The starting design was a 125-residue nanobody with no well-defined seat on its target, a colicin D immunity protein domain-containing protein from Antrihabitans stalactiti. Every structure and binding outcome here was computed, not measured. Numbering runs sequentially along each chain, not by an antibody scheme.

Target: MHDIRGAELKRGDRGGGLLPMIGRFVTGTSTAQEFELEYLIAFKNDVDRWPESQFALLDSLFADVDDYVADPALRAEVGGLDDDQLRDRARAVYESVGHNI

Starting nanobody: QVQLQESGGGLVQAGGSLRLSCAASGHTSSIKIMGWFRQAPGKEREFVGAILWKTGLASYADSVKDRFTISRDNAKNTVYLEMNNLKPEDTAVYYCAALVKGGPSSSGSSRYFYWGQGTQVTVSS

Folding the sequences together gives this model.
């Protein structure tokens, strides 16, 4: 039990690919639909442990991606985020996790 | 609750092709993503590819991106994995997975894949 910190560090692969993925979306290299697919898959497969504050941010972004609705007609009916709103949410998380570590 | 049933596995020679199917039933209107994972003996389960259910946009693992294709048939609630130029290292149990839209705010249900039972693919050299 005394070495739990070491195990967490080994499994916390420095952002485990999530940060580069978020960065590509923030910079416009990937589209919102590409990010939706990539992030939902990567986050669900990410069993690594994060510091609590960083995980909370990544988890809040997961909820934002889940709320994203690409189709404008459907979004007008049921609500949800559009591409620009999602990118703004992703940028806030990226800046908080990626640059302030 | 979504139930998934894979089919189409079997034995195939290296260089050959095979198409897997996964039929979804239950509350399929909530599906956001359908995908494929595989697990070879003694290895961890690995991502193969996935498709956004509503739009058809697909993404693949690097190891298969030039050889495998995911497609969907929304009328049949079915996703397919077309595997070409198969190699012995593609030998694995292939699992269909579905990610469904979660309930209102992060209650946790959106964090789970529903999984099929798996179908064996064996590529002989």
């Amino acid at each position: 039990m005394h070495d739990i910190r070491g195990a967490e560090l080994k499994r916390g692969d420095r952002g485990g690919g999530l940060l580069p993925m978020i960065g590509r979306f923030v910079t416009g290299t990937s589209t919102a639909q590409e990010f939706e697919l990539e992030y939902l898959i990567a986050f669900k497969n990410d069993v690594d442990r994060w510091p609590e504050s960083q995980f909370a941010l990544l988890d809040s972004l997961f909820a934002d991606v889940d709320d994203y609705v690409a189709d404008p007609a459907l979004r007008a009916e049921v609500g949800g985020l559009d591409d620009d709103q999602l990118r703004d949410r992703a940028r806030a998380v990226y800046e908080s996790v990626g640059h302030n570590i | 609750q979504v139930q998934l049933q894979e089919s189409g596995g079997g034995l195939v020679q290296a260089g050959g092709s095979l198409r897997l199917s996964c039929a979804a039933s239950g509350h399929t209107s909530s599906i956001k993503i359908m995908g494929w994972f595989r697990q070879a003996p003694g290895k961890e389960r690995e991502f193969v590819g996935a498709i956004l259910w509503k739009t058809g946009l697909a993404s693949y693992a690097d190891s298969v991106k030039d050889r495998f294709t995911i497609s969907r048939d929304n009328a049949k609630n079915t996703v397919y994995l077309e595997m070409n130029n198969l190699k012995p290292e593609d030998t694995a149990v292939y699992y269909c997975a579905a990610l469904v839209k979660g309930g209102p705010s992060s209650s946790g249900s959106s964090r789970y894949f529903y999984w099929g039972q798996g179908t064996q693919v064996t590529v002989s050299s």

The first variant was K32V in CDR1, where the lysine had no contacts that could be trusted. The prediction was that it might bind more weakly than the start. It too lacked a reliable pose, leaving no structural explanation, and it was dropped.

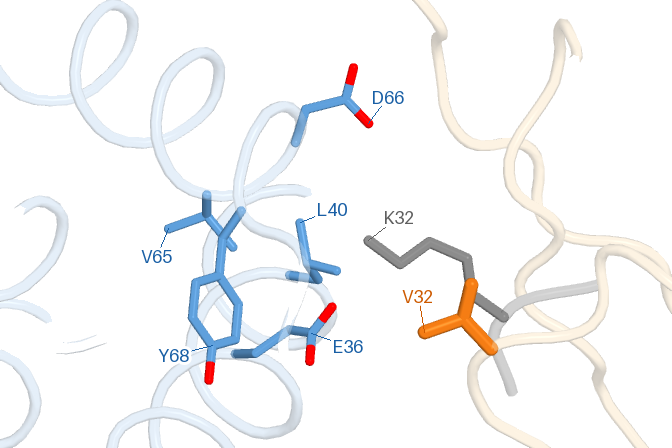
K32V near target E36, L40 and D66, with the old side chain gray, the new one orange and target residues blue. In every panel, a dashed line is a polar contact in that particular model; the text counts only contacts that most of the models share.

The next variant paired I33Y in CDR1 with Y112F in CDR3, neither original residue having a known partner. With both present, predicted binding appeared diminished. The binder still had no settled position, neither mutation could be singled out, and the start was retained.

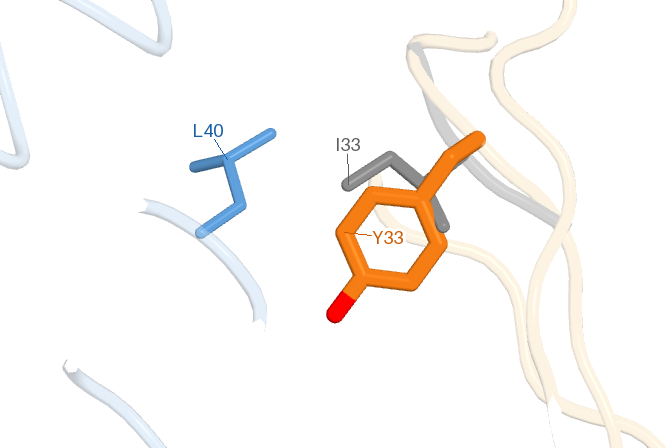
I33Y near target L40, with the old binder laid onto the new pose.

I51V and A58L changed two CDR2 residues, again without established contacts. Computed affinity held steady. Both new side chains only grazed target L37, apparently too lightly to matter, and neither was kept.

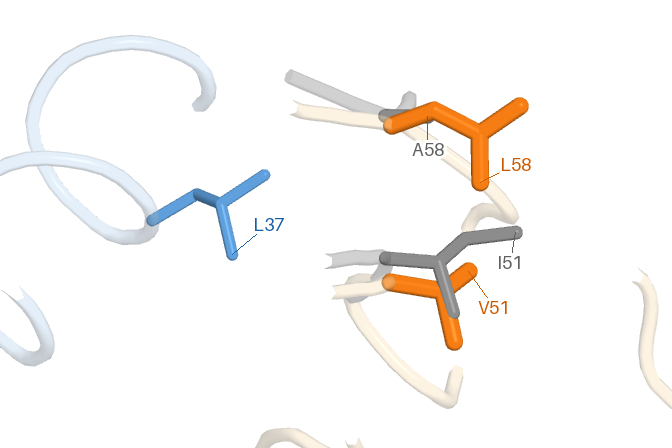
A58L and I51V near target L37.

L57F replaced another CDR2 residue that could not yet be placed on the target. Predicted binding improved. The complex now had a credible pose, with the phenylalanine against Q33, E34 and L37 on a target helix. A broad, flat ring probably covered the leucine and the neighboring side-chain stems better than the old residue could. This became the best design so far.

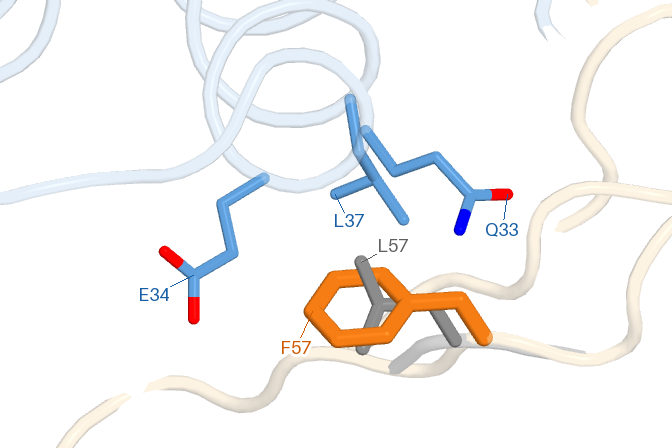
L57F with target Q33, E34 and L37.

F57R then came together with R111N in CDR3. Besides the contacts of F57, this put in play those of R111, which lay against target K44 and F62, formed a salt bridge with D59 and hydrogen-bonded through its backbone to K44. The pair was predicted to make a far weaker binder, and the pose became uncertain. Losing the ring, the long CDR3 side chain or both could have been responsible. Both mutations were discarded.

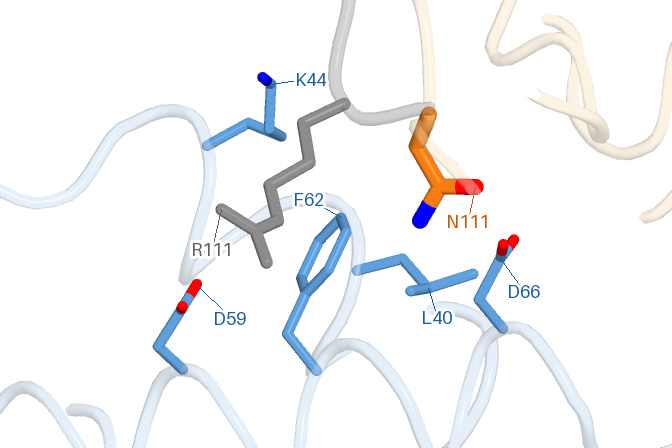
R111N near target K44, D59 and F62, with the variant laid onto the earlier design's pose.

K32Y was combined with S110M in CDR3. K32 had rested against target E36, L40 and D66, with a salt bridge to E36 and hydrogen bonds to the backbone of D66 and Y68, while S110 only brushed F62 and D66. In their presence modelled binding appeared reduced, and no dependable pose remained. Removing a positive charge from between acidic residues was a plausible cause, though the methionine could have contributed. Neither was carried forward.

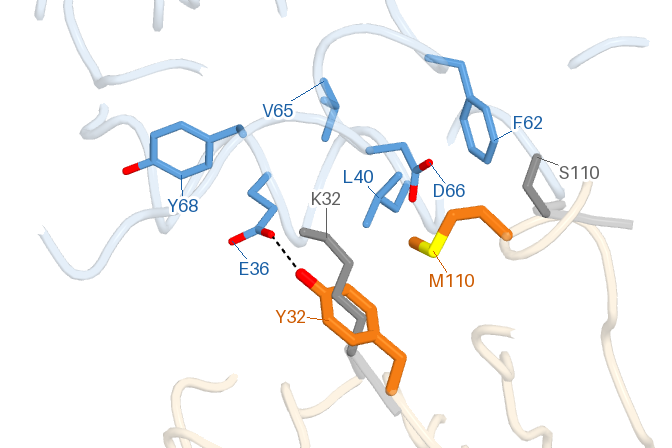
K32Y and S110M near target E36, L40, F62 and D66.

L52I altered a CDR2 leucine that sat against target Q33, E36 and L37. Predicted affinity stayed about level. Isoleucine met the same residues, suggesting that either shape of aliphatic side chain would serve, and the leucine stayed for the next variant.

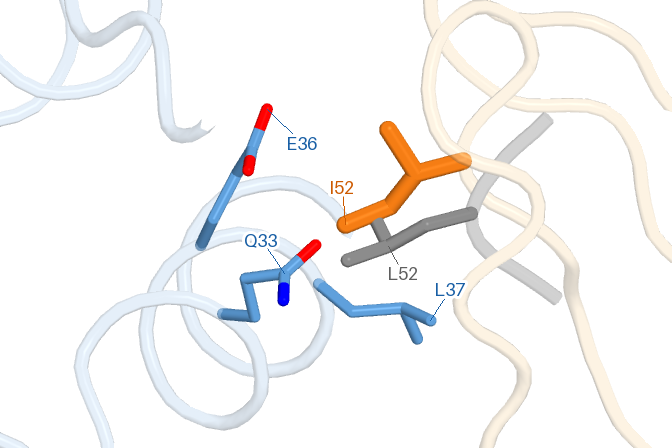
L52I with target Q33, E36 and L37.

F113T changed a CDR3 ring that leaned on target I41 and K44. Computed binding was sharply reduced. The binder could no longer be placed with confidence, presumably because a small polar side chain could not cover the isoleucine and the lysine's hydrocarbon stem. F113 was retained.

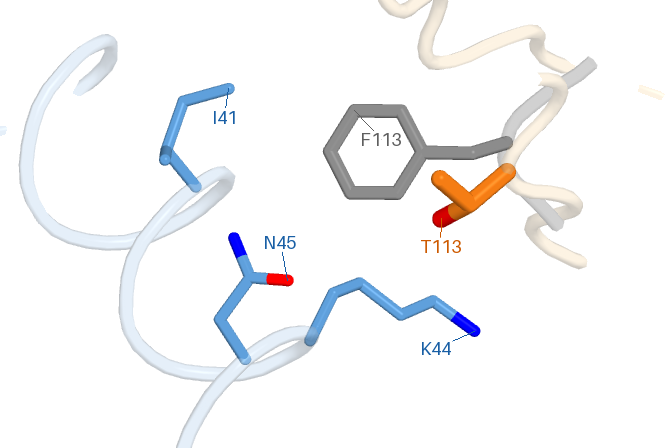
F113T near target I41, K44 and N45.

L52I returned alongside R111Y. The leucine had contacted target Q33, E36 and L37, and the arginine K44, F62 and D59. Together the mutations were predicted to make a far stronger binder. The pose shifted, and I52 now touched E36 and L37. Y111 kept the backbone hydrogen bond to K44 and the contacts with K44 and F62, gave up the D59 salt bridge, and lay against D66, hydrogen-bonding to it.

Elsewhere, binder S106 gained contact with target A63 and a hydrogen bond to D66. Binder K32 left E36 and the D66 backbone for a salt bridge with D66. Since L52I alone had been neutral, the tyrosine was the likelier source of the gain, offering a ring to F62 and a hydroxyl suited to aspartate. The double mutant became the best design so far.

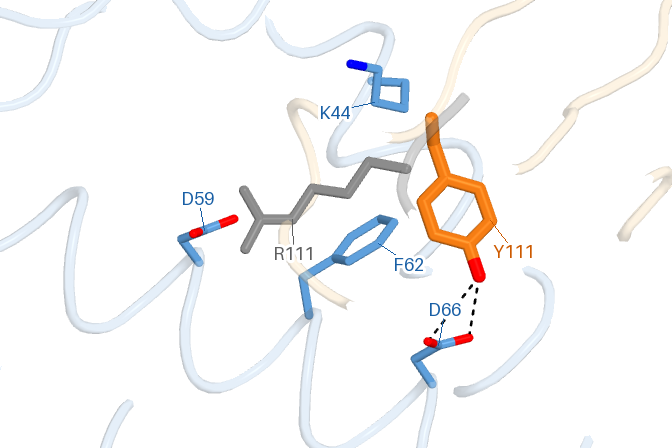
R111Y with target K44, D59, F62 and D66.

S59E changed a CDR2 serine that touched target L37. Modelled binding appeared unaffected. The glutamate reached E34, L37 and E38, but brought its charge close to that of E38, so repulsion may have cancelled the extra contact. The serine stayed.

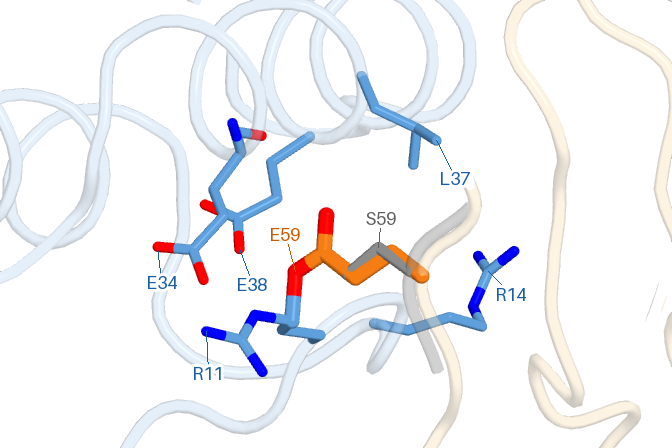
S59E with target E34, L37 and E38.

K32R lengthened the CDR1 side chain that lay against target L40 and paired with D66. Predicted affinity rose. Arginine kept both interactions and added a salt bridge to E36, while framework F47 of the binder came into contact with target L37. The longer reach and broad guanidinium group probably let one residue span acids on both sides of the site. This was the new best design so far.

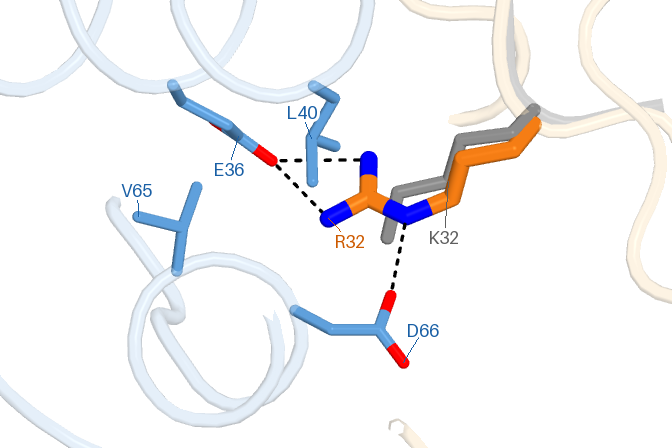
K32R with target E36, L40 and D66.

Y111R restored the original residue in place of the tyrosine that contacted target K44, F62 and D66. Computed binding was much reduced. The arginine still touched K44 and F62, kept the backbone hydrogen bond and even made a salt bridge with D66. However, binder S106 lost A63 and its hydrogen bond to D66, and F47 lost L37. This single mutation showed the tyrosine's value, which may have lain partly in positioning the neighboring loop. Y111 was kept.

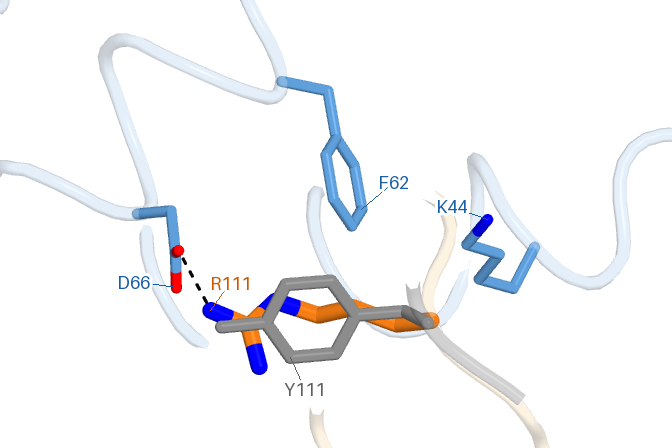
Y111R with target K44, F62 and D66.

S106R replaced the CDR3 serine that sat against target A63 and D66 and hydrogen-bonded to the latter. It was predicted to leave the binder about equally potent. Arginine still touched both residues and traded the hydrogen bond for a salt bridge with D67. One polar interaction seemed to substitute for another, and the mutation was not adopted.

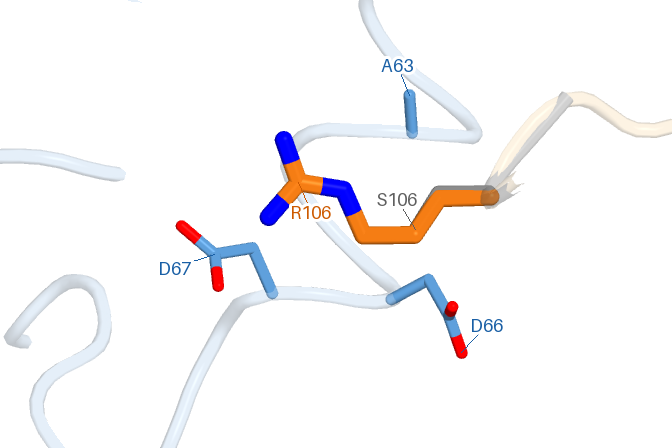
S106R with target A63, D66 and D67.

S59G removed the small side chain resting on target L37. Without it, predicted binding appeared unchanged. Glycine only skimmed L37, and binder F47 lost contact with that leucine, so neither interaction seemed to contribute much. The serine again remained.

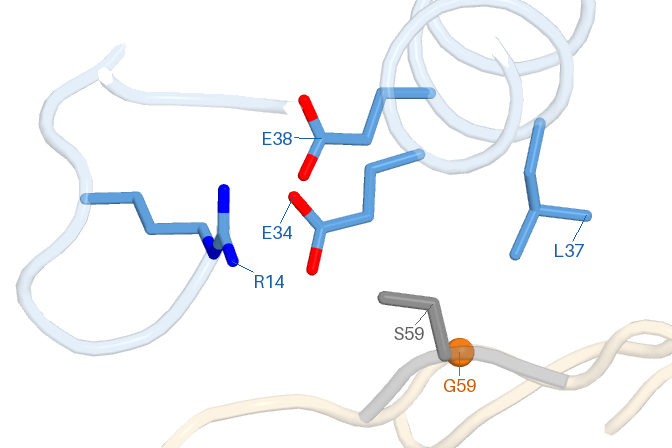
S59G near target E34, L37 and E38.

I33W enlarged a CDR1 residue nestled against target L40 and I41. Modelled affinity fell. Tryptophan reached L37 as well, but binder F47 moved from L37 to I41, S59 lost L37, and Y111 no longer lay against K44. The bulky ring probably crowded its neighbors out of place, and isoleucine was retained.

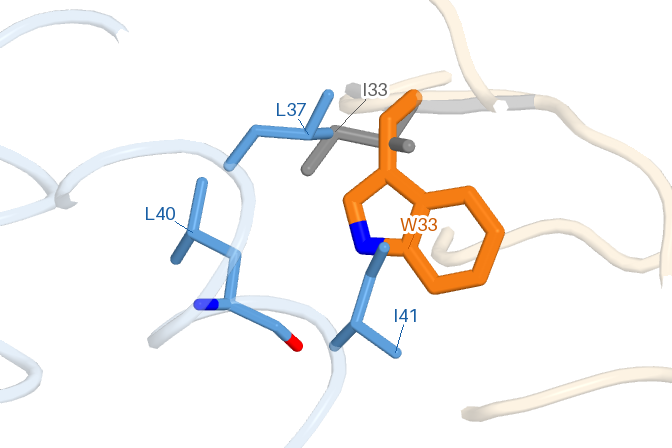
I33W with target L37, L40 and I41.

S106I put a branched hydrocarbon where the serine had touched target A63 and hydrogen-bonded to D66. Predicted binding was greatly reduced, and no trustworthy pose was left. Size alone was an unlikely cause, given that arginine had been tolerated. More probably, isoleucine offered the nearby aspartates no polar partner, or its branching disturbed the loop. It was discarded.

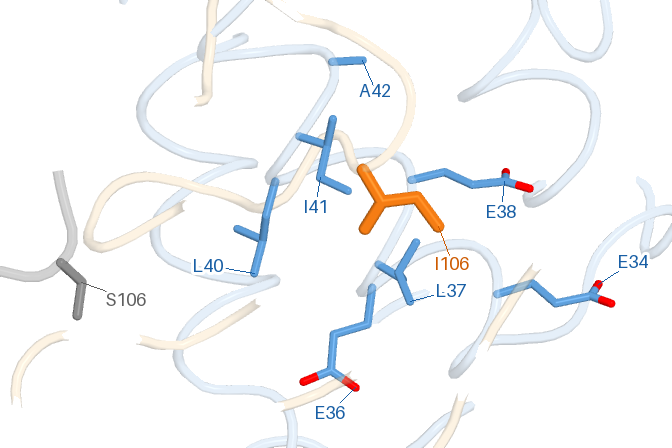
S106I with target residues including E36, L37, L40 and I41, the variant laid onto the earlier design's pose.

The best design overall carried K32R, L52I, L57F and R111Y. It was predicted to bind far better than the start, with a well-defined interface.

Final nanobody: QVQLQESGGGLVQAGGSLRLSCAASGHTSSIRIMGWFRQAPGKEREFVGAIIWKTGFASYADSVKDRFTISRDNAKNTVYLEMNNLKPEDTAVYYCAALVKGGPSSSGSSYYFYWGQGTQVTVSS

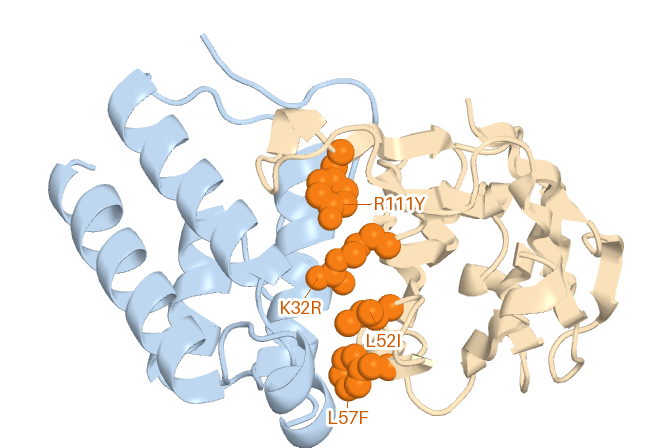
The final complex, with the target pale blue, the binder pale orange and side chains that differ from the start as orange spheres.

The predictions favored a binder that covered the target's hydrophobic helical patch of L37, L40, I41 and F62 while supplying polar partners to the acids around it. That meant phenylalanine at binder position 57 against target Q33 and E34, and at 113 against I41 and N45. Position 111 did best with tyrosine, lying on K44 and F62 and hydrogen-bonding to D66, and position 32 with arginine, bridging E36 and D66. Medium aliphatic residues suited 33 and 52, while 106 accepted either serine or arginine as a hydrogen-bond donor. Position 59 was forgiving.

Other contacts in the final model went untested. Binder S107 and G108 hydrogen-bonded to target D59, and G108 also to K44. Binder A50 and L99 lined the helical patch, and framework F37 and E46 met target loop residues L9 and K10.

The predictions argued against a bulky ring at 33, a small polar residue at 113, a branched hydrophobe at 106, arginine in place of the tyrosine at 111 and, less certainly, loss of the positive charge at 32. A new salt bridge or extra contact was not enough by itself when it came at the expense of neighboring interactions.